# Recognizing the CheB methylesterase domain with a helical minibinder

The target is the CheB-type methylesterase domain of the protein-glutamate methylesterase/protein-glutamine glutaminase from Thermotoga maritima. Its site poses a problem of mixed chemistry: nonpolar side chains, charged groups and exposed loop backbone lie close together. A partner that displaces water from this surface must compensate the polar groups it buries.

Target sequence: PAVSGKIVVIGSSTGGPRSLDMIIPNLPKNFPAPIVVVQHMPPGFTKSLAMRLDSTSELTVKEAEDGEEVKPGFVYIAPGDFHLGLKAQNGKVFFFLDKSDKINNVRPAVDFTLDKAAEIYKSKTIAVILTGMGKDGTKGAFKVKFYGGTVIAEDKETCVVFGMPKSVIEEGYADYVLPAYKIPEKLIELV

Starting binder, 64 residues: SEEEAEDKALEKLYFDGLEEVNRAERRHLAGEEDPPGSPEEVKEADELLDALMEYIMRRWAERR

A model of the two together, with the target as the first chain:
């Protein structure tokens, strides 16, 4: 494959910022994989989420920009009301913003981003599906498993709404089911 | 505009609430006795934040 490193894609909805607060600030500055977060939120809120997480984290947290290269050391938040895609070019990976129709009645959709990431990173994709209503992320998790990647689902213990992770678990796609506060250690182990 | 001001007020309300819930939970896990930090109060606060975000998302969707 053209890419050499792993990627972490995190999807969340209802209660997501609470779970993200348990995860992102607890990752070390030398974490060797880019992290992409798809949180169901409107425009502006996603920028504020990024700024807030940045202030408490060793990694740099920012809203993803169209055409921007995907790099380790960063946590990228999908901007509200755009789907966030990834594309490979010359051994590098770049983001693109997409205004196509809503998927699972949301934009950004976790399924959209996971589809693109899994296609590029194959078995080096790590998906984390956190608290939220609905099933967004389940089709993407299937694709991650299809290419040999890893899927972590948030355990009910820490979910505000046990919906999105429940869907992933019930379909049999979760390799690990963990409360939010145990996810940083697992991510460090896997990358 | 008034709409922009309302958007900013809702944003502040949401993120301030999120910080307060996180702070209360941290105190509870550290063994401090500080209402509203009990698990029941944290759960109630989470539900209110959920309702607020649902309202914000619906408001955005209807604006189109």
């Amino acid at each position: 494959p053209a890419v050499s490193g792993k990627i972490v894609v995190i999807g969340s909805s209802t209660g997501g910022p609470r779970s993200l607060d348990m995860i992102i600030p607890n990752l070390p500055k030398n974490f060797p994989a880019p992290i992409v977060v798809v949180q169901h939120m409107p425009p502006g809120f996603t920028k504020s989420l990024a700024m807030r997480l940045d202030s408490t984290s060793e990694l740099t947290v920012k809203e993803a920009e169209d055409g921007e290269e995907v790099k380790p050391g960063f946590v990228y938040i999908a901007p509200g009301d755009f789907h966030l895609g990834l594309k490979a070019q010359n051994g590098k990976v770049f983001f693109f913003l997409d205004k196509s129709d809503k998927i699972n009645n949301v934009r950004p959709a976790v399924d959209f981003t996971l589809d693109k990431a899994a296609e590029i990173y194959k078995s080096k994709t790590i998906a984390v599906i956190l608290t939220g209503m609905g099933k967004d992320g389940t089709k993407g998790a299937f694709k991650v498993k299809f290419y040999g990647g890893t899927v972590i689902a948030e355990d009910k213990e820490t979910c505000v709404v046990f919906g999105m992770p429940k869907s992933v678990i019930e379909e049999g796609y979760a390799d690990y089911v963990l409360p939010a506060y145990k996810i940083p250690e697992k991510l460090i182990e896997l990358v | 505009s008034e709409e922009e001001a309302e958007d900013k007020a809702l944003e502040k309300l949401y993120f301030d609430g999120l910080e307060e819930v996180n702070r209360a939970e941290r105190r509870h896990l550290a063994g401090e006795e500080d209402p509203p930090g009990s698990p029941e109060e944290v759960k109630e606060a989470d539900e209110l934040l959920d309702a607020l975000m649902e309202y914000i998302m619906r408001r955005w969707a209807e604006r189109r």

Each trial mutates the parent, meaning the best design so far, and is compared with it. However plausible they seem, all structures and binding effects described here are computed, not measured.

## The Met41 and Phe45 patch and its borders

Trial 1 changes binder phenylalanine 15 to threonine and methionine 57 to serine, and is predicted to destabilize the complex severely. In the parent, Phe15 on the first helix lies against target Met41, Phe45, Ser48, Leu49 and Arg52, while Met57 on the second covers Met41 and Pro42. The variant cannot be placed reliably. Lost nonpolar bulk is a likely cause, though neither mutation can be blamed separately.

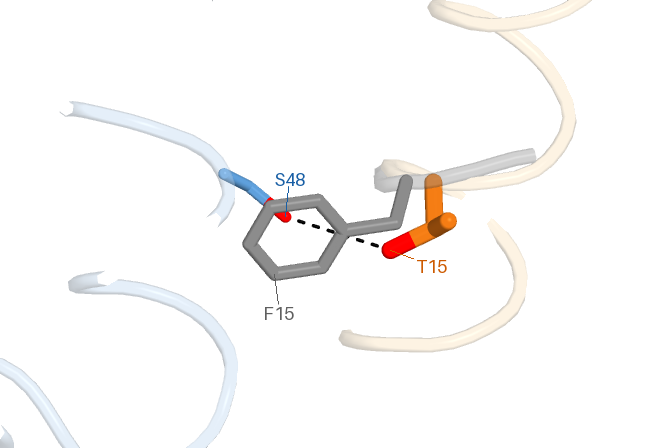
Phenylalanine 15 to threonine near target Ser48, with the parent overlaid on the new pose, the old side chain gray, the new one orange and the target blue. In every panel, a dashed line is a polar contact in that particular model; the description keeps to bonds found in a majority of the models.

Trial 2, methionine 53 to glutamine, scores below the parent. Methionine rests on target Met41 and Phe45, whereas glutamine meets Thr14 and hydrogen bonds to the backbone of Ser13 and Gly15. In this setting, the polar bonds apparently do not repay the lost packing.

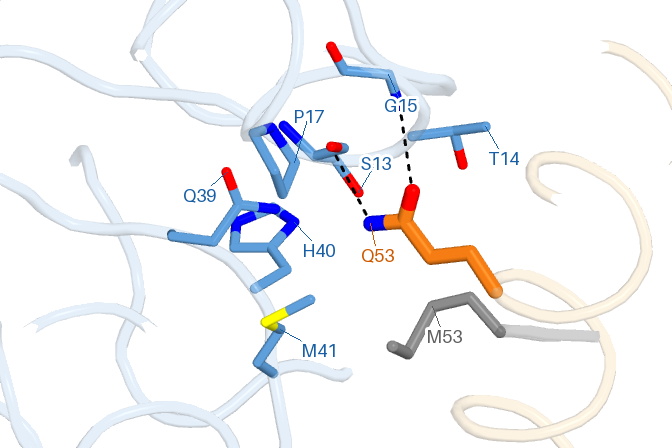
Methionine 53 to glutamine, with target Ser13, Thr14, Gly15 and Met41.

Trial 3 takes phenylalanine 15 to tryptophan and scores level with the parent. The larger ring reaches the same target residues, while neighboring contacts are both gained and lost. The mutation is not kept.

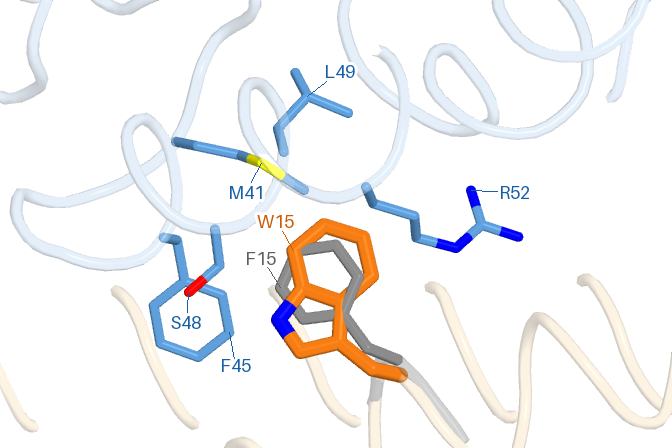
Phenylalanine 15 to tryptophan among target Met41, Phe45, Ser48, Leu49 and Arg52.

## The target's arginines

In trial 4, changing glutamate 19 to glutamine is expected to hurt. The carboxylate forms a salt bridge with target Arg52, which the neutral amide only grazes. Binder Asp16 picks up a bridge to that arginine, but seems an incomplete substitute.

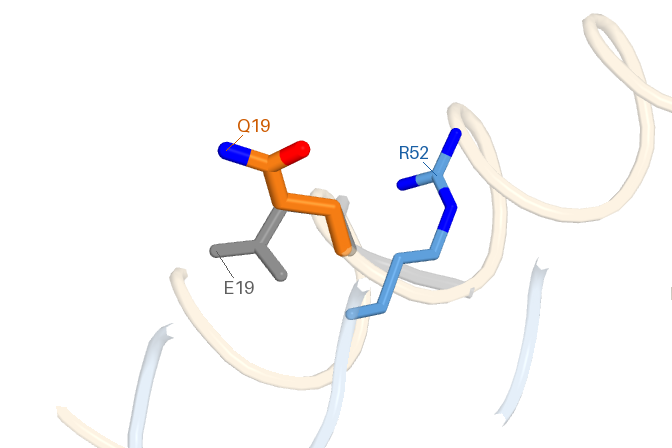
Glutamate 19 to glutamine beside target Arg52.

Trial 5, aspartate 46 to phenylalanine, scores far below the parent. Aspartate sits against target Arg18 and Val160 and pairs with the arginine's charge. The ring still touches Arg18 but gives up the salt bridge and Val160, and binder Leu18 loses target Pro17 and Arg18. Both charge and compact size probably matter here.

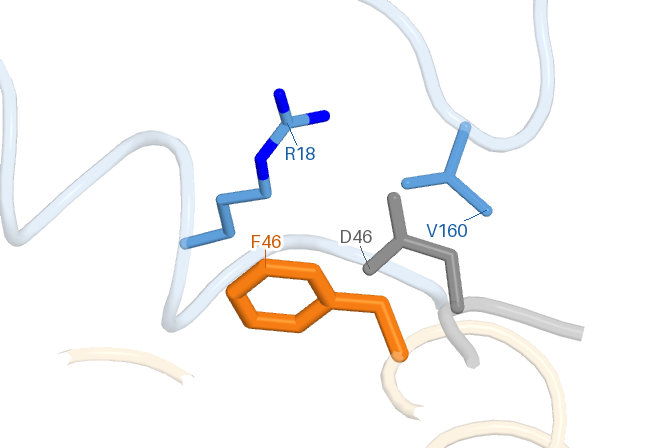
Aspartate 46 to phenylalanine, with target Arg18 and Val160.

## The loops and the rim

Trial 6 converts tryptophan 60 to arginine and is predicted to destabilize the complex greatly. The indole lies on target Pro42, Pro43 and Asp81, and without it no dependable arrangement emerges. Proline rings pair well with aromatic faces, which a flexible cation presumably cannot imitate.

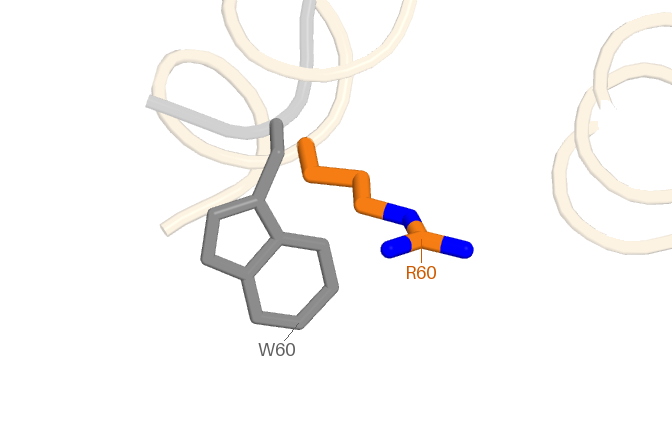
Tryptophan 60 to arginine, with the parent overlaid on the new pose.

Trial 7 converts aspartate 50 to alanine and is predicted to stabilize the complex. Aspartate presses against target Thr14 with no hydrogen bond or salt bridge, and alanine hardly reaches it. No new contact explains the gain, which may come from no longer stripping water from an unpaired charge. Ala50 is carried forward.

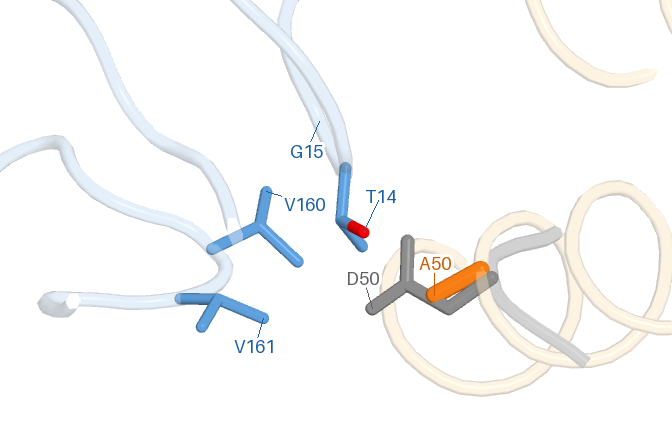
Aspartate 50 to alanine near target Thr14, Gly15, Val160 and Val161.

Trial 8, glutamate 11 to tryptophan, scores below this new parent. Both side chains touch target Phe45, but tryptophan merely leans on Ser48 where glutamate hydrogen bonds to it. Binder Tyr14 and Phe15 also lose contact with target Met41 and Phe45, respectively, suggesting that the bulk disturbs its neighbors.

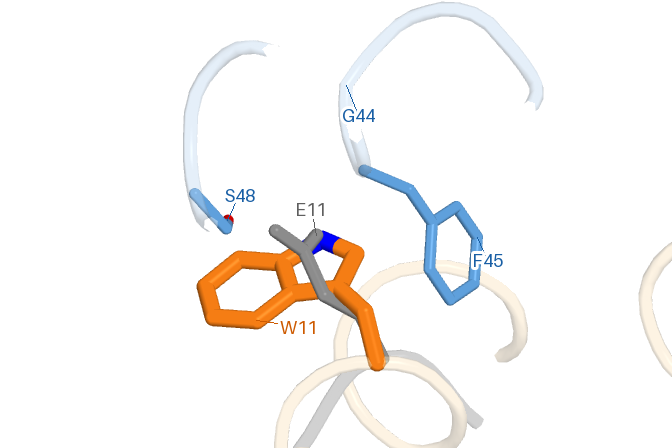
Glutamate 11 to tryptophan beside target Gly44, Phe45 and Ser48.

## Polar contacts on both binder helices

Trial 9 combines glutamate 19 to aspartate with methionine 53 to glutamine, and predicted stability is essentially unchanged. The shorter acid preserves the bridge to target Arg52, while glutamine again trades Met41 and Phe45 for the loop from Ser13 to Gly15. The mutations could be individually neutral or could offset each other. Neither is kept.

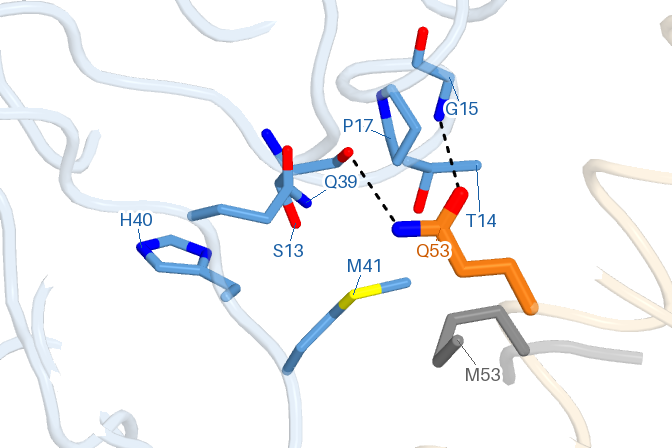
Methionine 53 to glutamine, with the target's Ser13 to Gly15 loop and Met41.

Trial 10 tests aspartate 46 to phenylalanine alongside Ala50, and is expected to hurt badly. The bridge to target Arg18 and the contact with Val160 vanish again. New contacts farther along the binder, including a hydrogen bond from Glu54 to target Thr14, evidently fail to compensate.

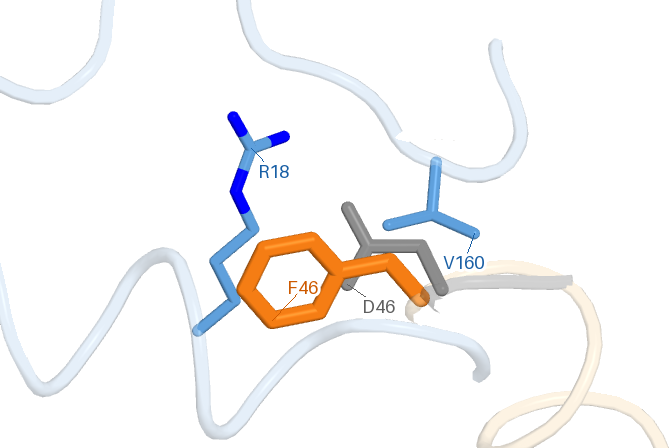
Aspartate 46 to phenylalanine beside target Arg18 and Val160.

## Around Phe45 and the proline pair

Trial 11, isoleucine 56 to valine, scores far below the parent. Isoleucine contacts target Phe45, and the valine variant has no trustworthy placement. The extra carbon may complete the packing around that ring, although this contact alone hardly explains so large an effect.

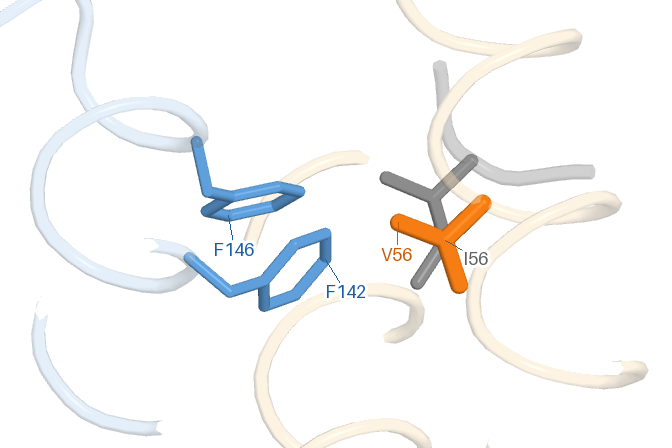
Isoleucine 56 to valine, with the parent overlaid on the new pose and target Phe142 and Phe146 drawn.

In trial 12, phenylalanine 15 to tryptophan is expected to help slightly. The indole keeps the phenyl ring's partners, and binder Tyr14 gains target Phe45. Unlike in trial 3, nothing is lost elsewhere, which may account for the small advantage. Trp15 joins Ala50 in the parent.

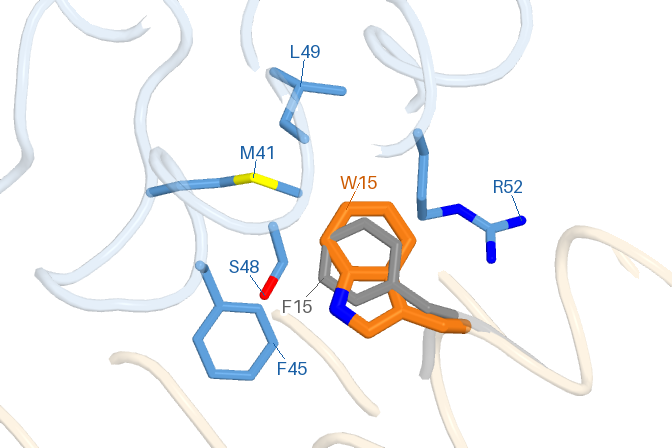
Phenylalanine 15 to tryptophan, with target Met41, Phe45, Ser48, Leu49 and Arg52.

Trial 13 applies tryptophan 60 to arginine to this parent and is predicted to destabilize the complex sharply. With the ring gone from target Pro42, Pro43 and Asp81, the binder's position is again uncertain. The gains elsewhere do not appear to make this contact dispensable.

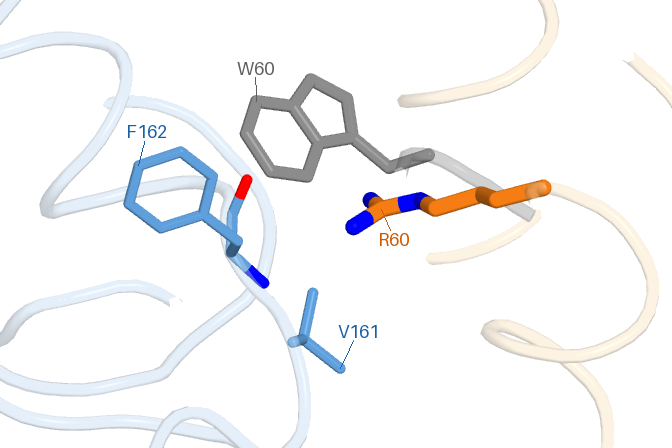
Tryptophan 60 to arginine, with the parent overlaid on the new pose and target Val161 and Phe162 drawn.

## The Ser13 loop and adjoining surfaces

Trial 14 pairs methionine 53 to glutamine with arginine 64 to glutamine, and scores above the parent. Gln53 leaves target Met41 and Phe45 to touch Thr14 and bond with the Ser13 and Gly15 backbone. Binder Tyr14 shifts from target Met41 to Pro17, which Trp15 also reaches, and binder Glu11 gains a hydrogen bond to the Phe45 backbone.

Neither residue at position 64 holds a lasting contact. In the starting design, however, Arg64 lies near target Lys102 and Arg107, so removing its charge might ease repulsion. The credit cannot be divided, and both mutations are carried forward.

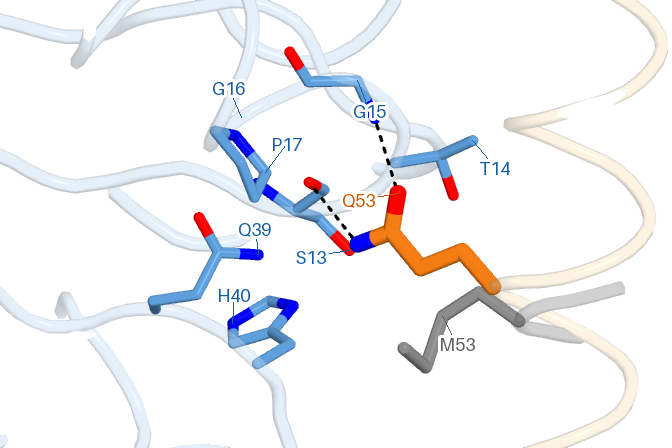
Methionine 53 to glutamine beside target Ser13, Thr14, Gly15 and Pro17.

Trial 15, tryptophan 15 to leucine, is expected to hurt. Tryptophan spans target Pro17, Met41, Phe45, Ser48, Leu49 and Arg52 and hydrogen bonds to Ser48. Leucine only brushes Ser48 and Arg52, suggesting that this position needs a ring's breadth as well as nonpolar character.

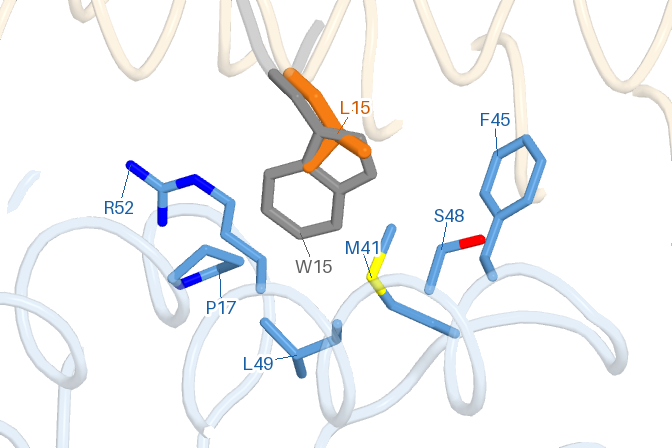
Tryptophan 15 to leucine among target Pro17, Met41, Phe45, Ser48, Leu49 and Arg52.

Trial 16 changes methionine 57 to phenylalanine and scores about even with the parent, which is retained. The ring keeps target Met41 and Pro42 while losing His40, so another large nonpolar residue seems acceptable here.

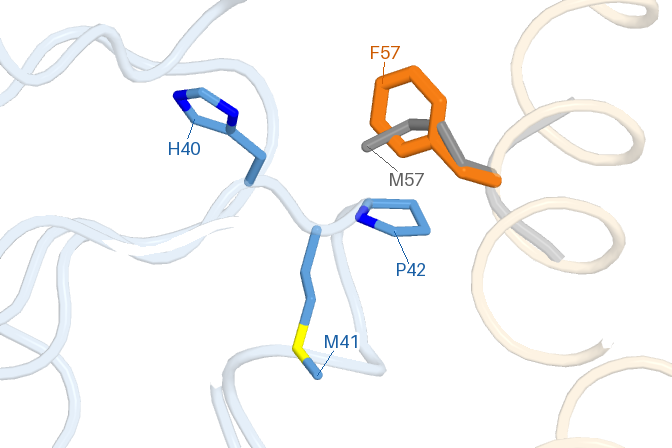
Methionine 57 to phenylalanine, with target His40, Met41 and Pro42.

Trial 17 combines asparagine 22 to glutamate with methionine 57 to serine, and is predicted to destabilize the complex severely. In the parent, Asn22 hydrogen bonds to target Arg18 and Asp21, and Met57 covers His40, Met41 and Pro42. No reliable complex is modelled for the variant. Repulsion from Asp21 and lost packing are both plausible causes; Ser57 also appears in trial 1, but is never tested alone.

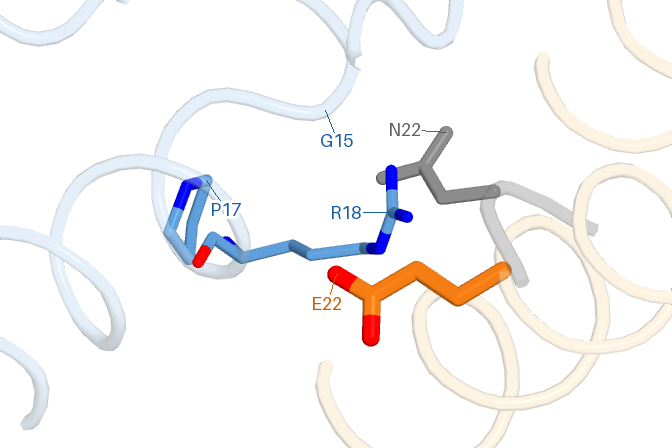
Asparagine 22 to glutamate, with the parent overlaid on the new pose and target Gly15, Pro17 and Arg18 drawn.

## The whole interface

The best design comes from trial 14 and carries Trp15, Ala50, Gln53 and Gln64. It scores far above the start, and its interface is predicted with confidence.

Final sequence: SEEEAEDKALEKLYWDGLEEVNRAERRHLAGEEDPPGSPEEVKEADELLAALQEYIMRRWAERQ

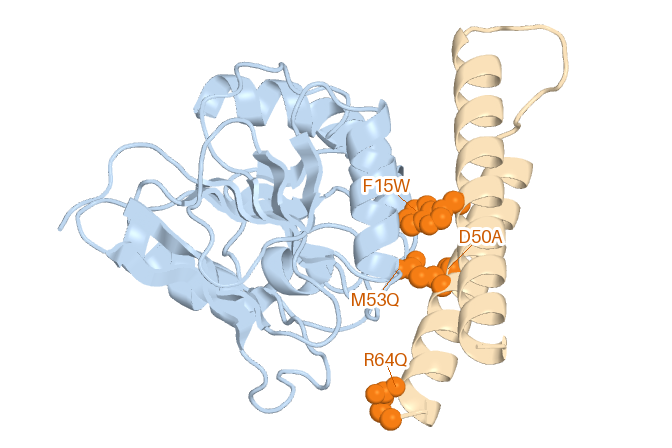
The final complex, with the target pale blue, the binder pale orange and side chains that differ from the start as orange spheres.

The predictions favor a binder with broad aromatic rings at position 15, over the target's Met41 and Phe45 patch, and at position 60, over Pro42 and Pro43. They also favor isoleucine at 56 and a large nonpolar residue at 57. Acids at binder positions 19 and 46 pair with target Arg52 and Arg18, supported by hydrogen bonds from binder Glu11 and Asn22. Position 50 does better small and uncharged. Glutamine at 53 can satisfy the target's loop backbone, but its value appears to depend on the accompanying mutations, and it comes out ahead only together with Gln64.

The changes to avoid, by these predictions, are shrinking the nonpolar contacts, replacing Trp60 with arginine, removing the acids that face the target's arginines, and putting bulky rings at positions 11 or 46.